# Shaping a minibinder against galactoside O-acetyltransferase

The target is galactoside O-acetyltransferase from candidate division KSB1 bacterium RBG_16_48_16, possibly just one domain of it.

Target sequence: MTNVQIGEGTVINRNLVISDDYEPLVSIGERVAISPNVTLIAASAPNNSLVARFPGIGSSIIKKAAIRIEDDAWIGANVTILPGLTIGRCSVIGAGSVVTKNIPAGVIACGVPAKVIKKIAEFERENTS

Starting binder: EFEYLKERALKSAKKISKYNDNSFQIMLNDKKGKQYTFYIDVIKGKPIILKVDDGDEVRELSP

The two are predicted to dock like this:
């Protein structure tokens, strides 16, 4: 498999930045819309910095974990997604957000850190019937 | 292992830029944890690695 798995119909705009590992940790589903300047951090280690050597701190800030963006998600401009997180299908992430927790399917989430602000009513009807 | 990482970066860039010209940056680790940053432009579906930063030096690879 290639490093980044990207489903059909997905559109990715300028300046996508991916931090990945030797083994592929990033997957992007079908028909995902990624706005400009999005950063996906699946592997993060400040190996050049003294703080990486502090007991307790190194394990807190060195993370390698899969990022999954599920089908039909819409990622706003300048969004950052941290390691080990899933953006649920049909969800919208507001521009400028930092995603620090999994985002459920069918919601709108915004902010630093991103918080769910609304459930998408159209998604609820399709997936609760 | 560098050639493997280079191929991963190029293939990812090509898939990302299927529909429009783009710039793309990907950081990849080798098995020993050494990080390489690939700076890539994609023009009309053709990815071109502009430079690679291996933490020690930056190598320009595009003619």

Every structure and every shift in binding described here comes from computation, not measurement.

## The binder's first strand and the loop before it

What happens with I to M at position 26, in the binder's first strand? Predicted binding is about the same, so the starting design remains the current lead. Both side chains are hydrophobic and rest against target I18.

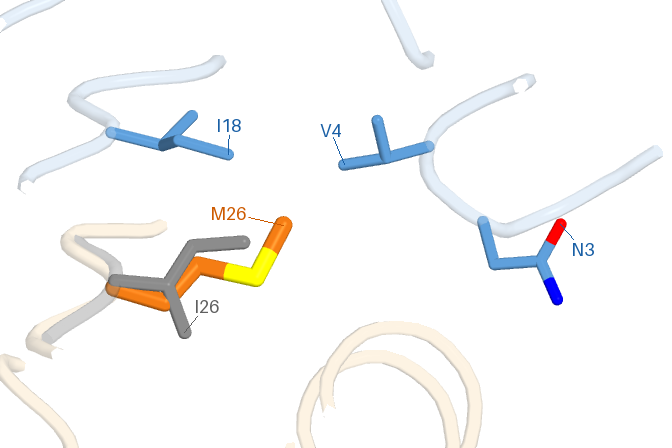
I to M at position 26 near target V4 and I18, with the old side chain gray, the new one orange and target residues blue. Each close-up shows one of several predicted models, with close polar atoms joined by dashes; some don't hold up in repeat predictions, and the text doesn't count them.

How about N to D at position 22 with F to L at position 24? The predicted effect is neutral, and neither stays. N22 hydrogen-bonds to the target backbone at I12, N13 and N15, while D22 keeps the N15 bond and lies against target R14. F24 covers target L16 and I18, but L24 only grazes L16. Gains and losses may cancel.

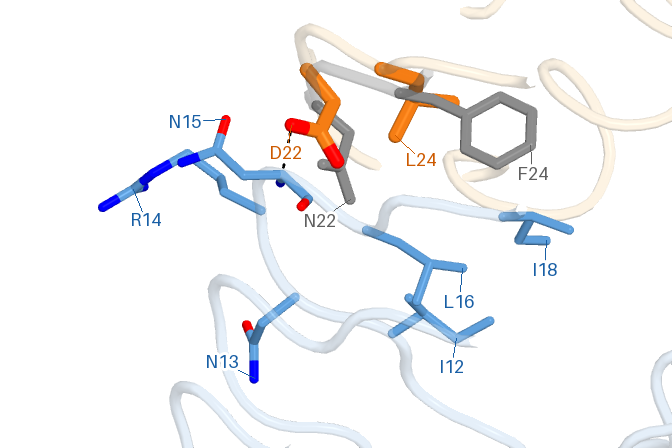
N to D at position 22 and F to L at position 24, beside target I12 through L16 and I18.

What do Y to H at position 19 and D to S at position 21 do? The binder is predicted to bind better, and both enter the current lead. Neither old residue has a lasting hold on the target. H19, in the first helix, nestles against target I6, T10 and I12 and hydrogen-bonds to the backbone of T10 and I12. S21, in the following loop, bonds to the backbone of target I12 and N13. Smaller polar residues may let this turn settle closer, though the credit cannot be divided.

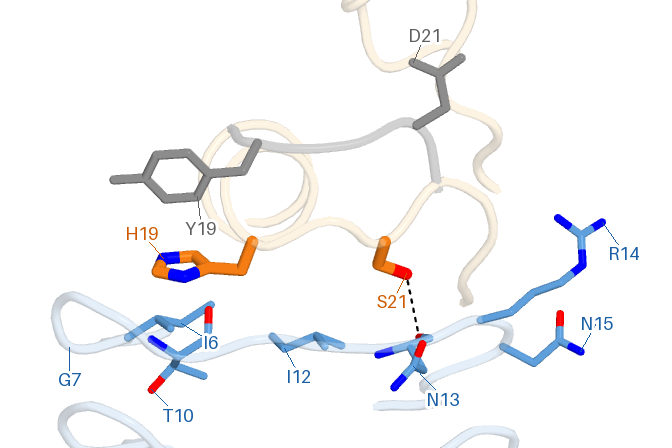
Y to H at position 19 and D to S at position 21 near target I6, T10, I12 and N13, with the old binder laid onto the new pose.

## Where helix and strand meet the target

Does it matter if we change R to Q at position 8 and Q to E at position 25? Predicted binding is weaker, and the pair is dropped. In the helix, R8 forms a salt bridge with target D20 and hydrogen-bonds to the backbone of target D21 and Y22. The shorter, neutral Q8 merely brushes the target's N-terminus. E25 preserves the strand's backbone bonds to target L16 and I18, so losing arginine is the likelier cause.

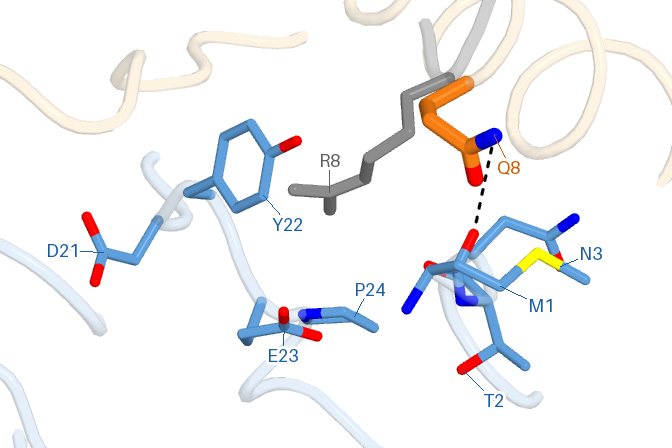
R to Q at position 8, with target M1 through N3 and D21 through P24.

What comes of S to A at position 12 plus I to F at position 26? This design is superior by the score and becomes the current lead. S12 hydrogen-bonds to the backbone of target V4, whereas A12 only skims N3 and V4. I26 hardly reaches target I18 by now, but the larger F26 lies against both I18 and D20. The binder's F24 also picks up target I18, suggesting a better-filled hydrophobic patch.

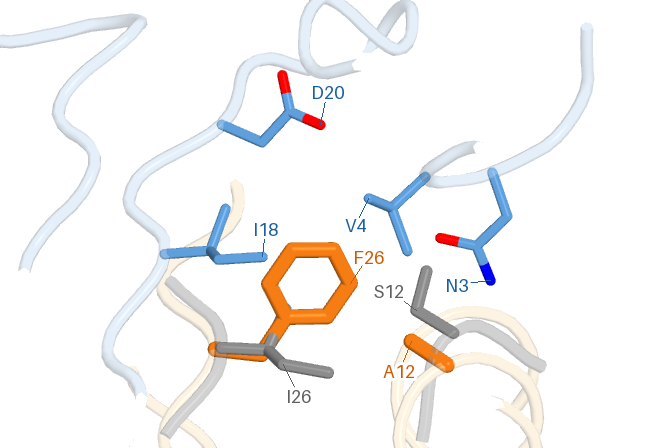
S to A at position 12 and I to F at position 26, near target N3, V4, I18 and D20.

How does the binder respond to M to R at position 27 and K to G at position 31? It is predicted to bind far worse, so both are discarded. R27 retains methionine's backbone bonds to target I18 and D20 and its contact with S19. G31, however, gives up most of lysine's contact with target Y22. The binder's F24 also loses target I18, and F26 loses target D20. Either change could be responsible.

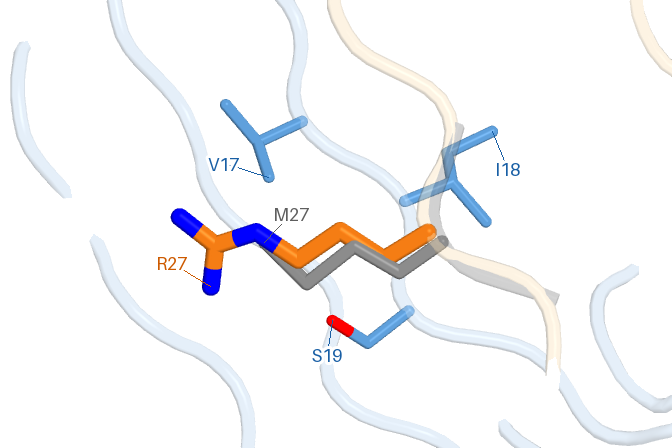
M to R at position 27, alongside target V17, I18 and S19.

What if the helix takes L to Y at position 5 and A to E at position 12? The predicted effect is strongly negative, and the current lead stands. Beforehand, L5 leans on target Y22 and A12 sits near target N3 and V4. Afterward, the binder cannot be placed reliably, so there are no new contacts to read. Crowding by either larger side chain is one possibility.

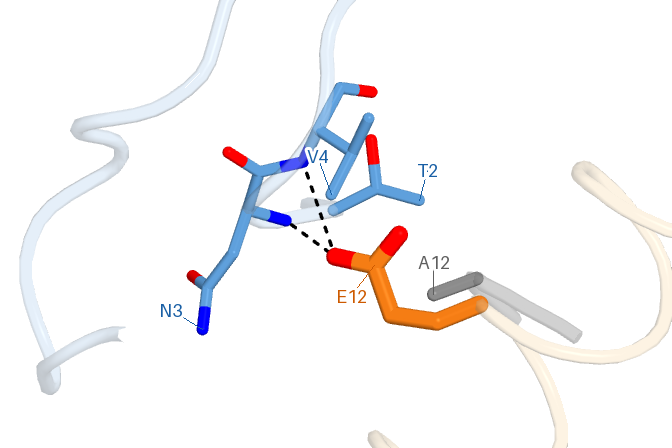
A to E at position 12, near target T2, N3 and V4.

Does S to N at position 23, at the start of the strand, make a difference? Predicted binding hardly moves, and serine stays. S23 already hydrogen-bonds to target N15. Asparagine adds a bond to that residue's backbone and closer contact, with no evident return.

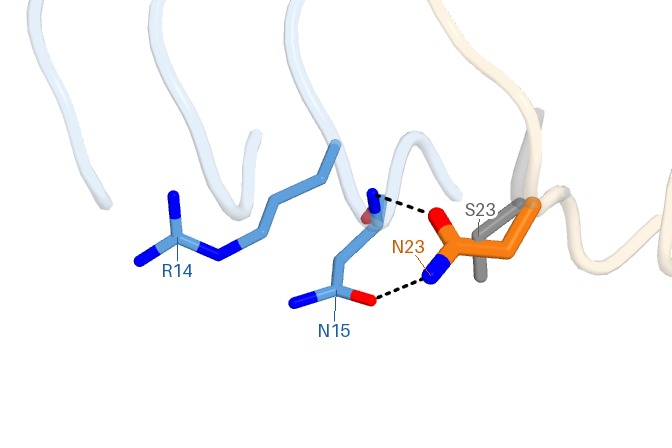
S to N at position 23, beside target R14 and N15.

What about A to S at position 12, restoring the original residue? Predicted binding is much weaker, so alanine remains. Both residues make only glancing contact with target N3 and V4, but with serine, the binder's F24 loses target L16 and I18, and F26 loses target D20. This isolates alanine's value when F26 is present. A small nonpolar side chain may help the helix and strand sit together against the target.

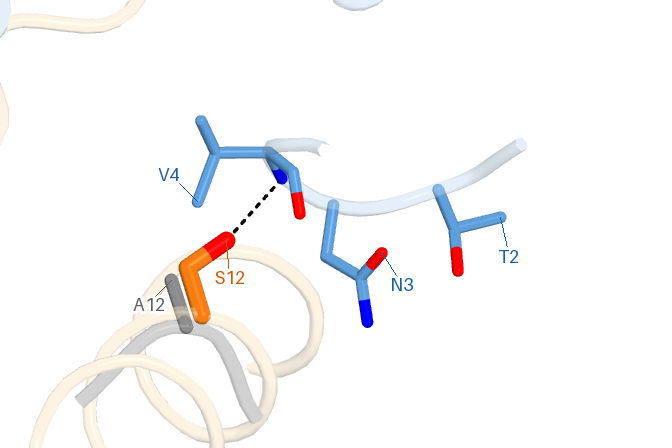
A to S at position 12, near target T2, N3 and V4.

## Along the strand edge and its loop

How does F to L at position 24 fare by itself? Predicted binding is stronger, and L24 joins the current lead. Leucine touches target L16 and I18 just as phenylalanine does, and the binder's N20 gains a hydrogen bond to the backbone of target I12. Leucine may fit more comfortably beside the bulky F26, which was absent when this change came paired with D22.

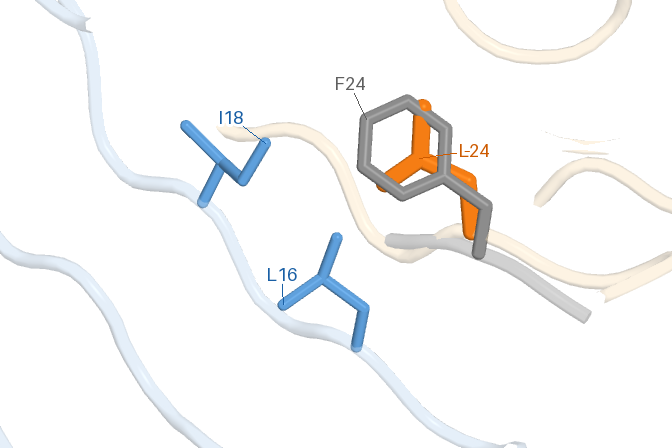
F to L at position 24, next to target L16 and I18.

With L24 in place, what does S to N at position 23 do? Again the predicted effect is negligible, and the change is left out. Both residues bond to the backbone of target N15, and asparagine adds another bond to N15. Meanwhile, the binder's N20 loses its bond to target I12, and F26 slips off target V4.

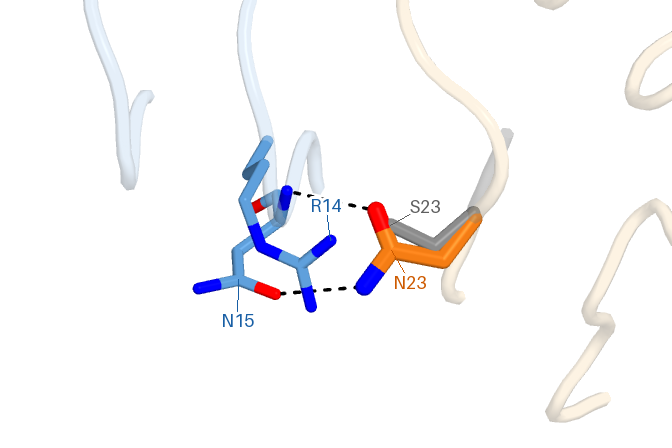
S to N at position 23 in the L24 design, beside target R14 and N15.

What follows from N to G at position 20, in the loop? The design is about level by the score, and N20 is retained. Asparagine rests on target V11 and bonds to the backbone of target I12, while glycine scarcely meets I12. Those contacts appear dispensable, or glycine's flexibility may compensate.

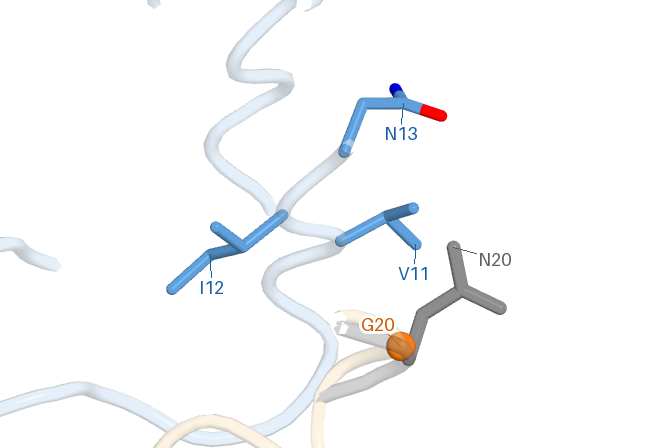
N to G at position 20, with target V11, I12 and N13.

## Across the helix, loop and strand

What is the effect of R to G at position 8 together with L to W at position 24? The binder is predicted to bind much worse, and neither is kept. No trustworthy arrangement of the complex emerges. Glycine cannot reproduce R8's side-chain links to target N3, D20, D21 and Y22, and it tends to loosen helices. Tryptophan may also be too large for leucine's spot against target L16 and I18.

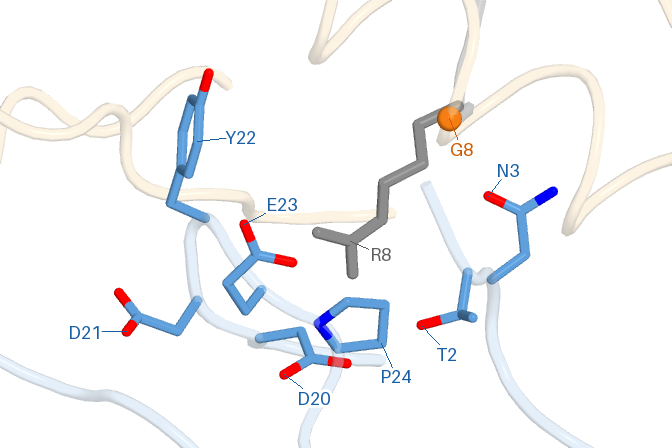
R to G at position 8, with target T2, N3 and D20 through P24.

What happens when N to S at position 22 accompanies S to N at position 23? Predicted binding is far weaker, so the current lead is unchanged. N22 has no persistent target contact at this stage, yet S22 hydrogen-bonds to target R14 and N15. N23 touches target N15 but lacks serine's bond to its backbone. Since N23 alone is neutral, S22 or the combination seems responsible, perhaps by reshaping the loop.

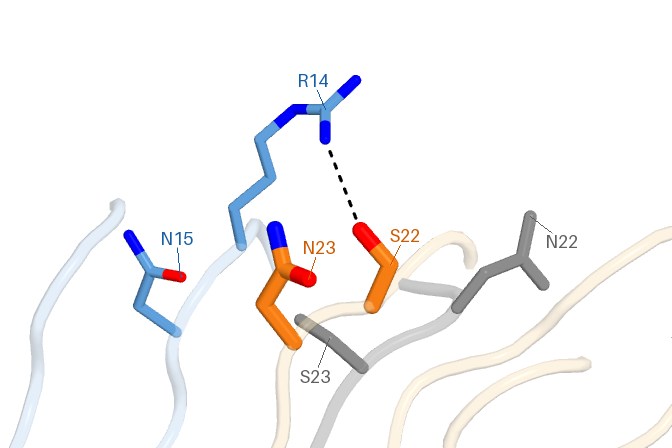
N to S at position 22 and S to N at position 23, beside target R14 and N15.

And if N to S at position 22 comes with E to K at position 7? The result is inferior by the score and is set aside. Neither position engages the target consistently, before or after. The binder's N20 loses target V11 and I12, but G20 gives up much the same without penalty, so the contacts leave this result unexplained.

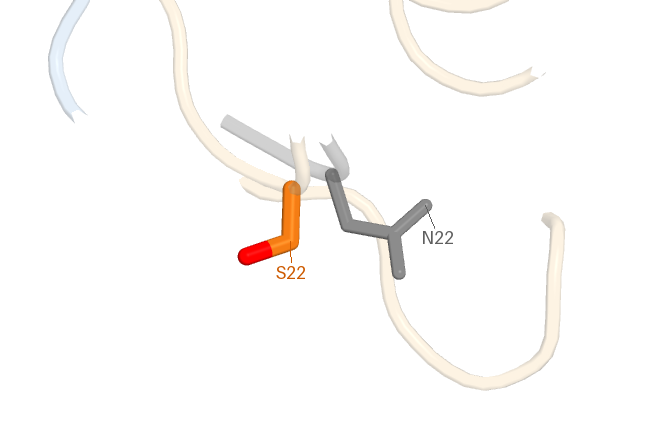
N to S at position 22, with no target residue close enough to be drawn.

How do A to I at position 12 and M to E at position 27 play out? The predicted effect is sharply negative, and both are rejected. Unlike alanine, the binder's I12 presses against target N3, V4 and I6. E27 keeps the backbone pairing and adds a hydrogen bond to target S19. Despite these extra contacts, isoleucine may wedge the helix out of place, or glutamate may sit poorly near the acidic target D20 and D21.

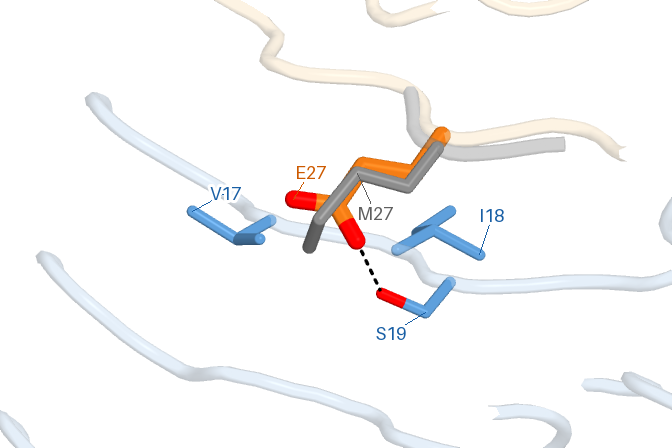
M to E at position 27, alongside target V17, I18 and S19.

What results from H to Y at position 19 with L to A at position 24? Predicted binding weakens greatly, and neither is carried forward. Y19 still meets target I6, T10 and I12, but trades histidine's bond to the T10 backbone for one to G7. A24 loses target I18 and hardly reaches L16. An underfilled hydrophobic patch is a plausible cause, though tyrosine may contribute.

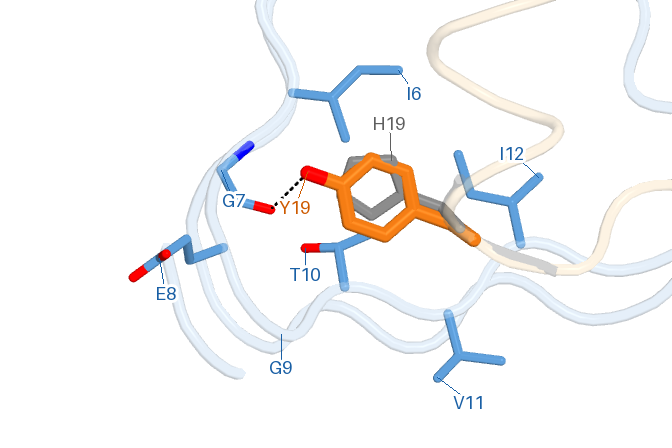
H to Y at position 19, with target I6 through I12.

## What this target wants from a binder

The best design carries A12, H19, S21, L24 and F26. It is predicted to bind far better than the starting design, with a confidently modelled interface.

Its sequence: EFEYLKERALKAAKKISKHNSNSLQFMLNDKKGKQYTFYIDVIKGKPIILKVDDGDEVRELSP

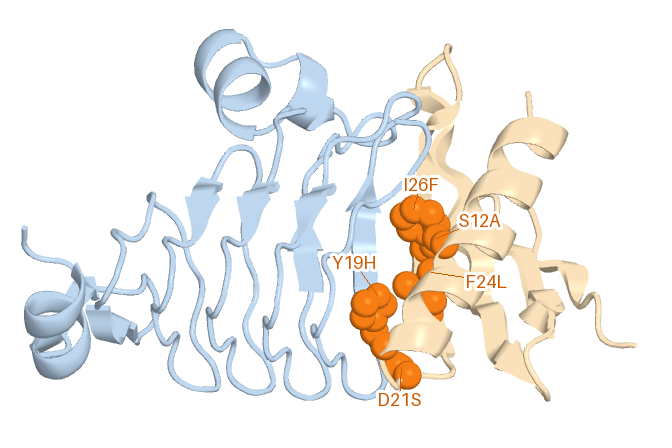
The whole final complex, with the target pale blue, the binder pale orange and side chains that differ from the start as orange spheres.

The predictions favor a binder strand that pairs its backbone with target L16 through Y22, using positions 25, 27 and 29. Beside it, they favor a medium-sized leucine at 24 and an aromatic ring at 26 over the hydrophobic patch around target I18, with a small alanine at 12. Arginine at binder position 8 suits target D20 and the nearby backbone, while the small polar pair H19 and S21 holds the target loop around I12.

Binder positions 20 and 23 tolerate the alternatives tried. The clearest thing to avoid is serine at 12 alongside F26. Paired changes also argue, less certainly, against larger residues at 12, tryptophan or alanine at 24, serine at 22, a charge at 27, and removing R8 or K31. Throughout, the predictions reward side chains that fit together more reliably than they reward extra hydrogen bonds.